Scientist: The target is a predicted transcriptional regulator from Coprococcus catus.

Target sequence: MSERNSMTDRLQKAAAELFVLSFLMIEDSYPYQLVKDIKIMTHGLVEYSEAGLYPVISRLLNSGMISSYIITLESGRDRTYYRIEEDGKKRWRTLKDEYDKFIRISHLITERSED

Starting minibinder: VNVAQEKEIARLLRRLGRLQKAARRADREHEEEREEALKIIRRHGFGSEEAERQIKKVRRKRETLMMYLNEIDQVYDELSEIAEEAAQ

Computed backbone of the complex, before any changes:
Amino acid sequence: MSERNSMTDRLQKAAAELFVLSFLMIEDSYPYQLVKDIKIMTHGLVEYSEAGLYPVISRLLNSGMISSYIITLESGRDRTYYRIEEDGKKRWRTLKDEYDKFIRISHLITERSED
Amino acid sequence: VNVAQEKEIARLLRRLGRLQKAARRADREHEEEREEALKIIRRHGFGSEEAERQIKKVRRKRETLMMYLNEIDQVYDELSEIAEEAAQ
Repeated sequence: MSERNSMTDRLQKAAAELFVLSFLMIEDSYPYQLVKDIKIMTHGLVEYSEAGLYPVISRLLNSGMISSYIITLESGRDRTYYRIEEDGKKRWRTLKDEYDKFIRISHLITERSED
Repeated sequence: VNVAQEKEIARLLRRLGRLQKAARRADREHEEEREEALKIIRRHGFGSEEAERQIKKVRRKRETLMMYLNEIDQVYDELSEIAEEAAQ
């Protein structure tokens, strides 16, 4: 990708918070799994890097929408898990409603009627 | 470290080995279940009965994994207690 700041890129960045919260509604998760979830769900049409998700995760942590904890794997390696909190679930509902409304408005504006 | 401590360390290390194998198996099963659940959610939607059943299965698999990882942590805590006793 050599397009700087394309509409597709901006929309994906804007949607990242909604997507991250949506998958945390399934269960606590970690960045590598979240990246894979999105790729599986979208047939690869939407892809984030772990680095691309960290700003979203940081904002959610700082606002108390999610929390974090460390689990030591059987190999001895540590993994940071994130958990959606009740405020995060409320945030998800707000974002989902805003998204749905925006889609309806966008359709209204961009629809072309027959004469 | 006395003879009793040496026997307990050996017991804990054998238990650790079994738990590590169980955790690896549980981790693989959870990953497989989650991937299958996502495909079902994609086909039927998050709010469907099919999705809810699969999400419950995924959560149970994760609970099993976490159980083994917690038991591994407990073994390490017990080993640390023996090390503290031996240092006194």

Colleague: Every structure and every effect on binding here is computed, not measured.

Scientist: The first candidate has arginine in place of the binder's Asp27 and leucine in place of Arg62. What happens?

Colleague: Predicted binding is stronger, and both swaps carry forward. In the first helix, Asp27 has no steady contact, whereas arginine forms a salt bridge with the target's Glu74. In the second, leucine keeps Arg62's packing against target Glu27 but gives up its salt bridge to Asp28 and hydrogen bond to Tyr69. The new charge pair may outweigh those losses.

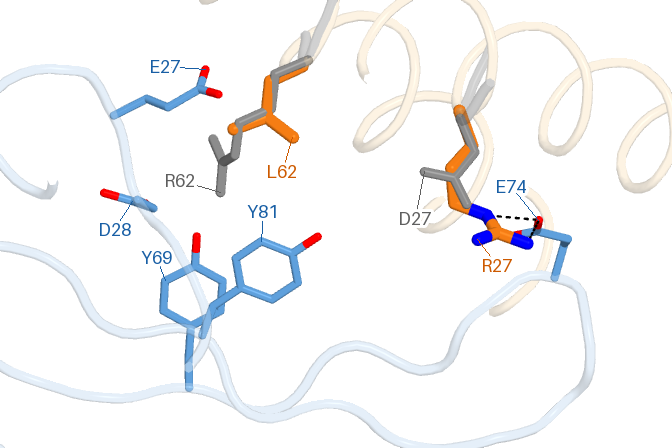
Arg62 to leucine and Asp27 to arginine near target Glu27, Asp28, Tyr69 and Glu74, with old side chains gray, new ones orange and target residues blue. Dashes in these pictures mark polar contacts in a single prediction; the text goes by what most predictions agree on, which may be fewer bonds.

Scientist: Building on that, what about glutamine in place of Ile41 and methionine in place of Leu69?

Colleague: That is a large predicted loss, with no reliable docked structure. Ile41 rests against the target's Met41, and Leu69 against its Leu73 and Glu74. Polar glutamine may suit a greasy neighbour poorly, but neither swap is isolated.

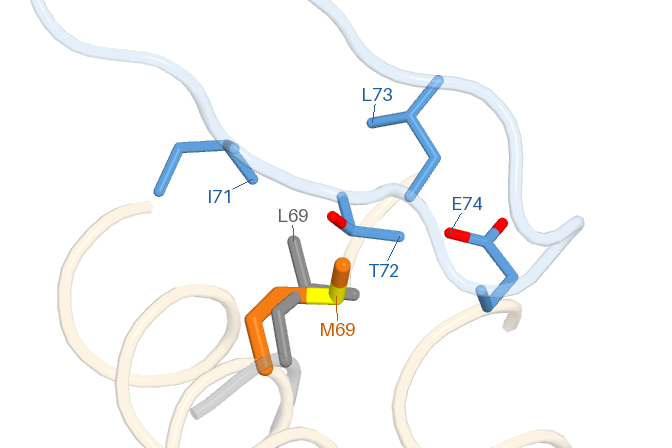
Leu69 to methionine, overlaid on the earlier pose, beside target Ile71, Leu73 and Glu74.

Scientist: And glutamate in place of Ala23, leucine in place of Arg34, glutamine in place of Arg59 and glycine in place of Asp73?

Colleague: This one is far less likely to bind, by the model, which cannot place it confidently. Leucine cannot make Arg34's salt bridges to target Glu27 and Asp37, and Arg59's hydrogen bonds to the backbone of target Met25 and Ile26 are at risk. The glutamate could also repel the target's Glu74, and glycine tends to loosen helices.

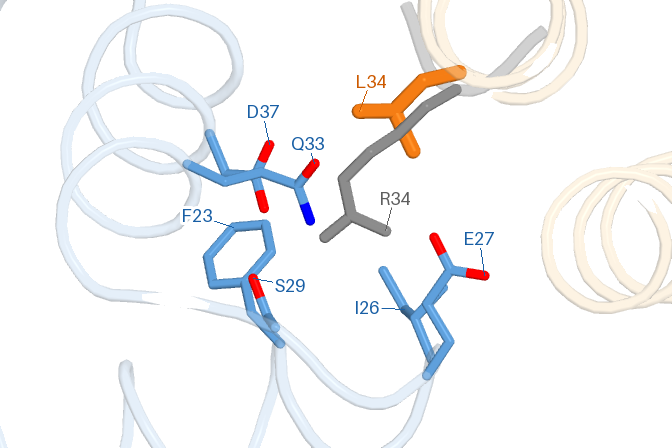
Arg34 to leucine, overlaid on the earlier pose, near target Glu27, Gln33 and Asp37.

Scientist: How about lysine in place of His30, arginine in place of Val58 and tryptophan in place of Met66?

Colleague: They are predicted to destabilize the complex greatly, although both new positive charges pair with target Glu27. Met66 lies against target Ile71 and Tyr81; tryptophan keeps Ile71 but trades Tyr81 for Tyr69. The ring may fit poorly, or positive charges may crowd around Glu27.

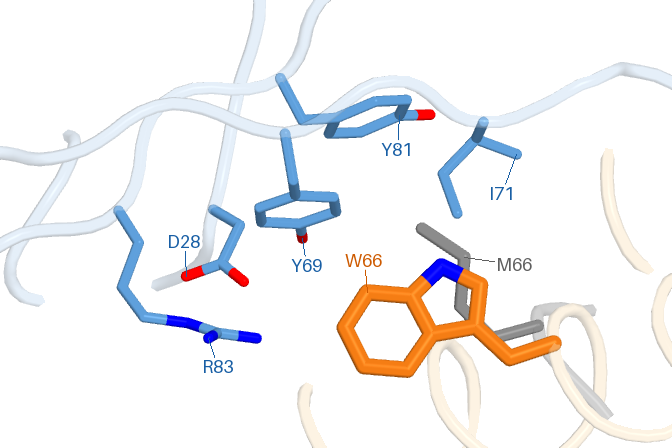
Met66 to tryptophan beside target Tyr69, Ile71 and Tyr81.

Scientist: Next is phenylalanine in place of Leu38, lysine in place of Ile55, arginine in place of Asn70 and arginine in place of Gln74.

Colleague: A predicted gain makes this the best design so far. Phenylalanine keeps leucine's contacts with target Phe23 and Asp37 and exchanges Ile40 for Met41, plausibly filling that largely hydrophobic patch better. Lys55 still leans on target Ile26, Arg70 newly reaches Ile71, and Arg74 finds no steady partner. The credit belongs to the set.

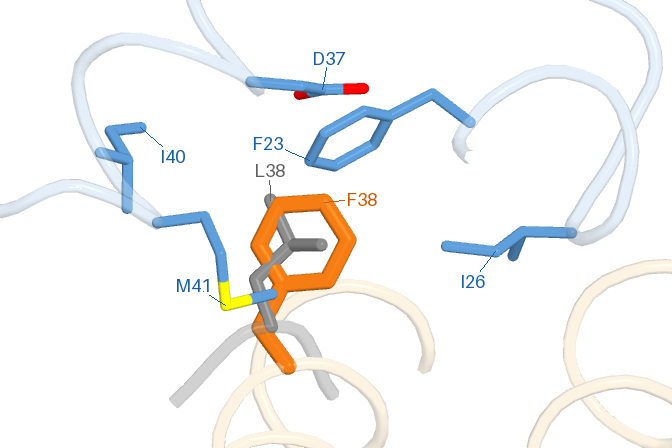
Leu38 to phenylalanine among target Phe23, Asp37, Ile40 and Met41.

Scientist: From there, what does glutamine in place of Arg34 do, with leucine in place of Met66?

Colleague: Predicted binding is much weaker, and no dependable arrangement emerges. Glutamine is polar but neutral, so it cannot reproduce the salt bridges to target Glu27 and Asp37. Branched leucine may also miss methionine's fit against target Tyr69, Ile71 and Tyr81.

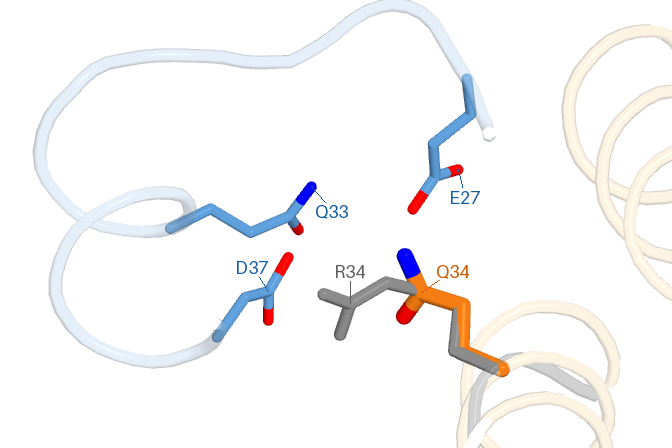
Arg34 to glutamine, overlaid on the earlier pose, near target Glu27, Gln33 and Asp37.

Scientist: What about tyrosine in place of Phe38 and methionine in place of Phe46?

Colleague: They are predicted to weaken binding. Tyrosine preserves the packing and adds a hydrogen bond to target Asp37. But Phe46, in the binder's loop, touches target Ser22, Met25, Ile26 and Trp92, and methionine retains only Ile26. Losing that broad aromatic contact may be the cost.

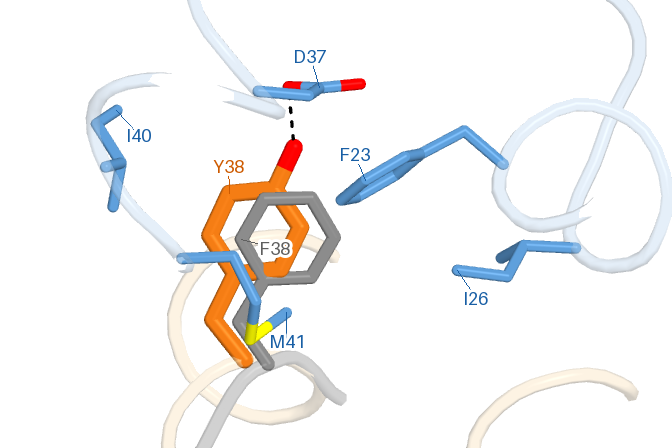
Phe38 to tyrosine beside target Phe23, Asp37 and Met41.

Scientist: Suppose we put arginine in place of His30, tyrosine in place of Ile41, arginine in place of Val58 and histidine in place of Leu69?

Colleague: The predicted loss is large, and the docking is uncertain. His30 and Val58 both meet target Glu27, so charge could again be crowded there. Ile41 touches target Ile26 and Met41, while Leu69 touches Ile71, Leu73 and Glu74; more polar rings may suit these mostly greasy spots badly.

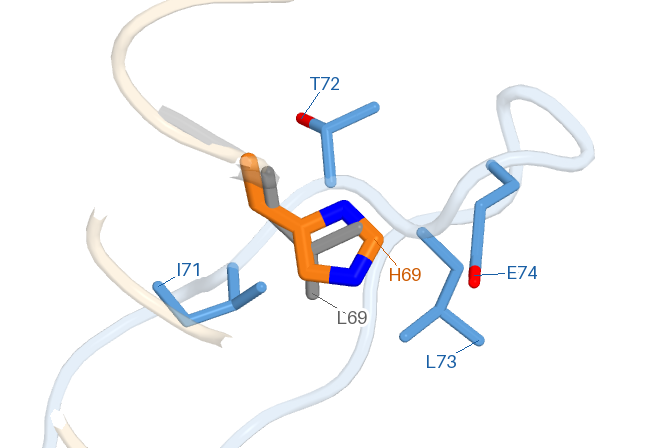
Leu69 to histidine, overlaid on the earlier pose, near target Ile71, Leu73 and Glu74.

Scientist: And methionine in place of Arg42, tyrosine in place of Arg59, phenylalanine in place of Leu69 and phenylalanine in place of Arg70?

Colleague: Binding is predicted to weaken sharply. Met42 packs against the target but loses arginine's hydrogen bond to the Ile40 backbone, and Tyr59 loses those to Met25 and Ile26. Phe69 adds target Thr72, while Phe70 lets go of Ile71. Extra packing seems a poor substitute for the backbone bonds.

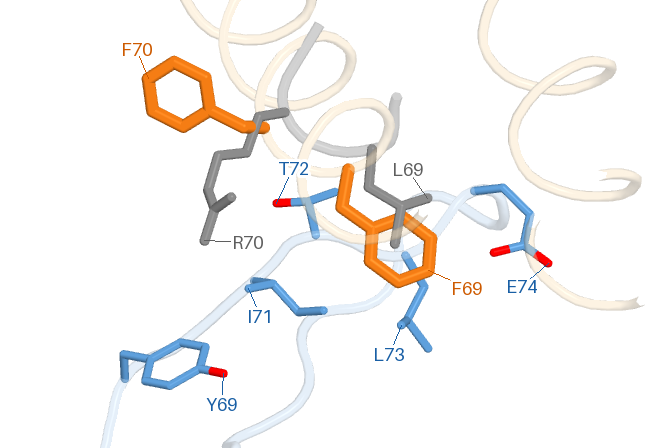
Leu69 and Arg70 to phenylalanine near target Ile71, Thr72, Leu73 and Glu74.

Scientist: What if tyrosine in place of Phe38 comes with phenylalanine in place of Leu69?

Colleague: That candidate is less likely to bind, by the model. Tyr38 again hydrogen-bonds to target Asp37, and Phe69 keeps leucine's partners. Elsewhere, binder Ile41 loses target Ile26 and Arg70 loses Ile71, but other contacts appear, so there is no clear explanation.

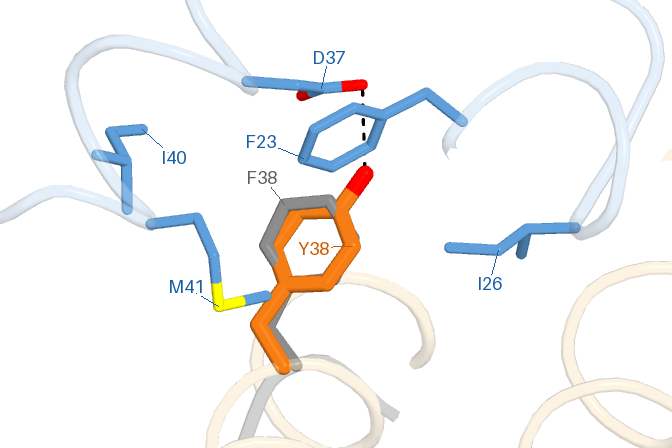
Phe38 to tyrosine near target Phe23, Ile26, Asp37 and Met41.

Scientist: How does phenylalanine in place of Arg59 fare, alongside arginine in place of Leu65?

Colleague: The pair is predicted to destabilize the complex. Phenylalanine only grazes target Ile26, and its ring cannot replace the backbone hydrogen bonds. Unlike Leu65, Arg65 forms a salt bridge with target Glu74, but binder Arg27 loses its own, so that bridge merely changes hands.

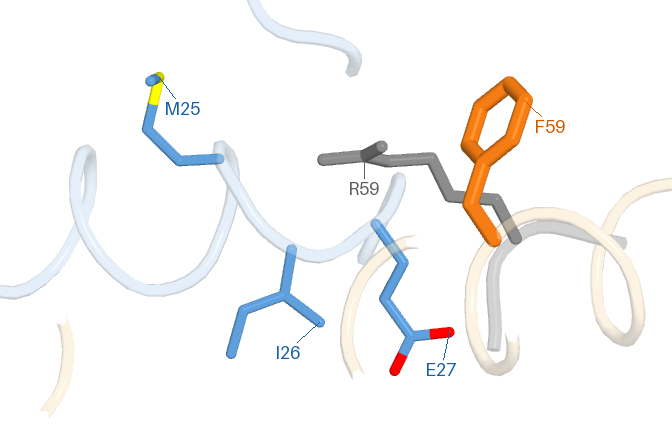
Arg59 to phenylalanine beside target Met25, Ile26 and Glu27.

Scientist: Consider tyrosine in place of Arg34, tryptophan in place of Phe38, histidine in place of Arg42 and methionine in place of Arg70.

Colleague: Predicted binding falls steeply, with no trustworthy pose. Tyrosine lacks the charge to pair with target Glu27 and Asp37, histidine may not reach the Ile40 backbone, and tryptophan may be too bulky beside Phe23. Any of these could contribute.

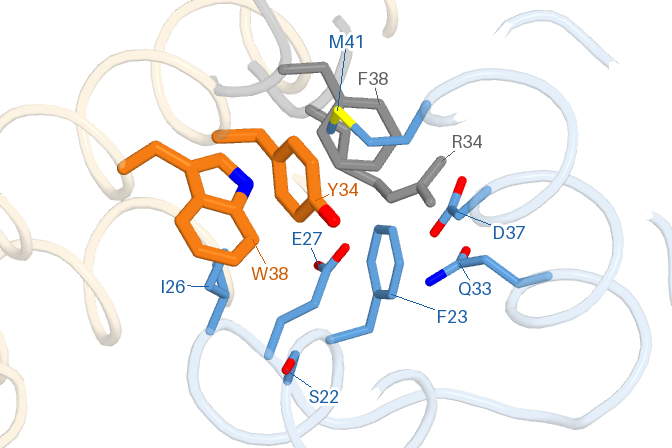
Arg34 to tyrosine and Phe38 to tryptophan, overlaid on the earlier pose, near target Phe23, Glu27, Asp37 and Met41.

Scientist: What of valine in place of Phe46, tyrosine in place of Arg59, alanine in place of Leu62 and alanine in place of Asp73?

Colleague: Together they bring a large predicted loss. Valine keeps target Met25 and Trp92 but drops Ser22 and Ile26. Tyr59 has no lasting contact, and Ala62 loses leucine's packing on target Asp28. Ala73 settles against target Thr72, apparently too little to compensate.

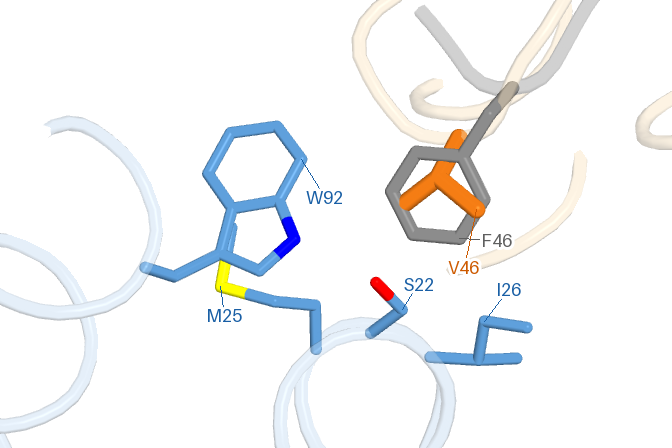
Phe46 to valine among target Ser22, Met25, Ile26 and Trp92.

Scientist: And leucine in place of Phe38, with methionine in place of Leu69?

Colleague: Predicted binding is weaker. Leu38 holds target Phe23 and Met41 but not Asp37, and Met69 holds Ile71 and Leu73 but not Glu74. Binder Phe46 also slips off target Met25 and Trp92. This fits a preference for phenylalanine at 38, without isolating it.

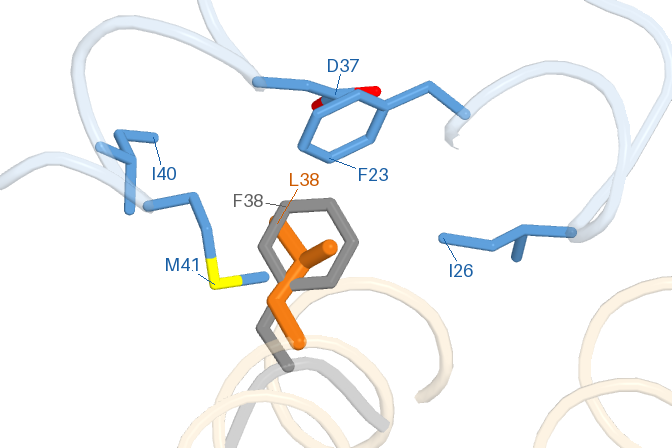
Phe38 to leucine near target Phe23, Asp37 and Met41.

Scientist: How about histidine in place of Arg34, lysine in place of Arg42 and histidine in place of Arg70?

Colleague: The model makes it much less likely to bind and finds no convincing placement. Histidine is shorter than arginine and mostly neutral, so probably cannot bridge target Glu27 and Asp37. Lysine keeps the charge at 42 but may miss the target's Ile40 backbone.

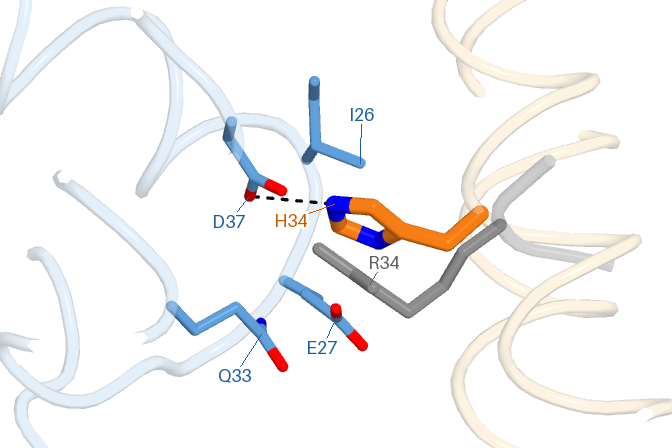
Arg34 to histidine, overlaid on the earlier pose, near target Glu27, Gln33 and Asp37.

Scientist: What happens with serine in place of Asn2, valine in place of Ala37 and leucine in place of Gly47?

Colleague: They are predicted to strengthen binding and are kept. None of the old residues has a steady target contact, nor does Ser2. Val37, in the first helix, now meets target Ile26, and Leu47, in the loop, meets Trp92. Both plausibly extend the hydrophobic patch around the binder's Phe46.

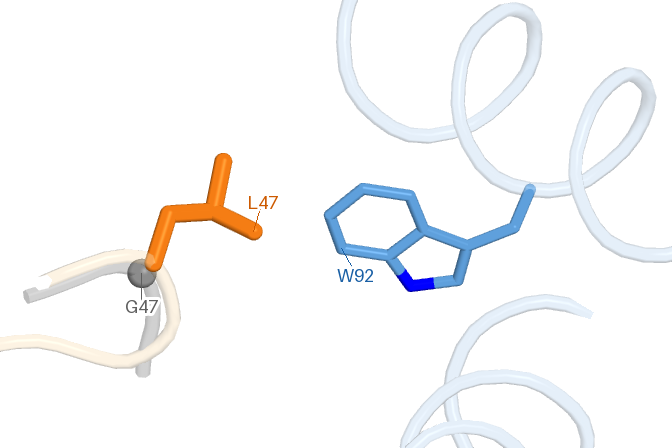
Gly47 to leucine beside target Trp92.

Scientist: Which design is best overall?

Colleague: That one, with predicted binding far stronger than at the start and a confidently modelled interface: VSVAQEKEIARLLRRLGRLQKAARRARREHEEEREEVFKIIRRHGFLSEEAERQKKKVRRKLETLMMYLREIDRVYDELSEIAEEAAQ

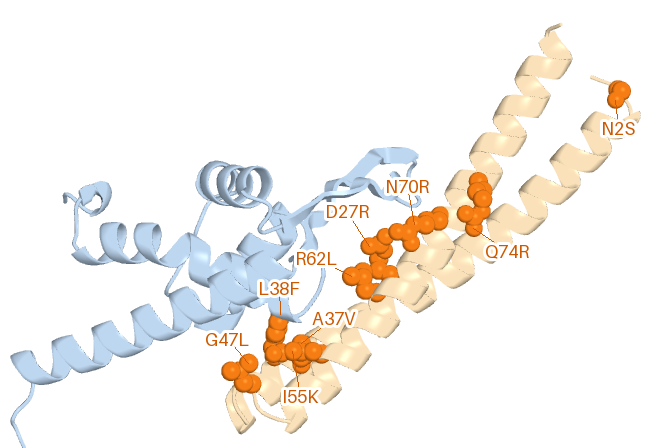
The final complex, with the target pale blue, the binder pale orange and side chains that differ from the start as orange spheres.

Scientist: So what does this target want from a binder?

Colleague: The predictions favor hydrophobic cover for the target's Phe23, Met25, Ile26, Met41 and Trp92, supplied by phenylalanines at binder positions 38 and 46, flanked by Val37, Ile41 and Leu47. Against the target's strand residues Tyr69, Ile71, Leu73 and Tyr81, they favor the binder's nonpolar Met66 and Leu69.

They also favor well-placed binder arginines: Arg34 between target Glu27 and Asp37, Arg27 at Glu74, and Arg42 and Arg59 bonding to the target's backbone. They disfavor replacing Arg34, Arg42 or Arg59, shrinking either phenylalanine, enlarging the ring at 38, or piling more positive charge around target Glu27. Because the swaps come in groups, each preference is an inference.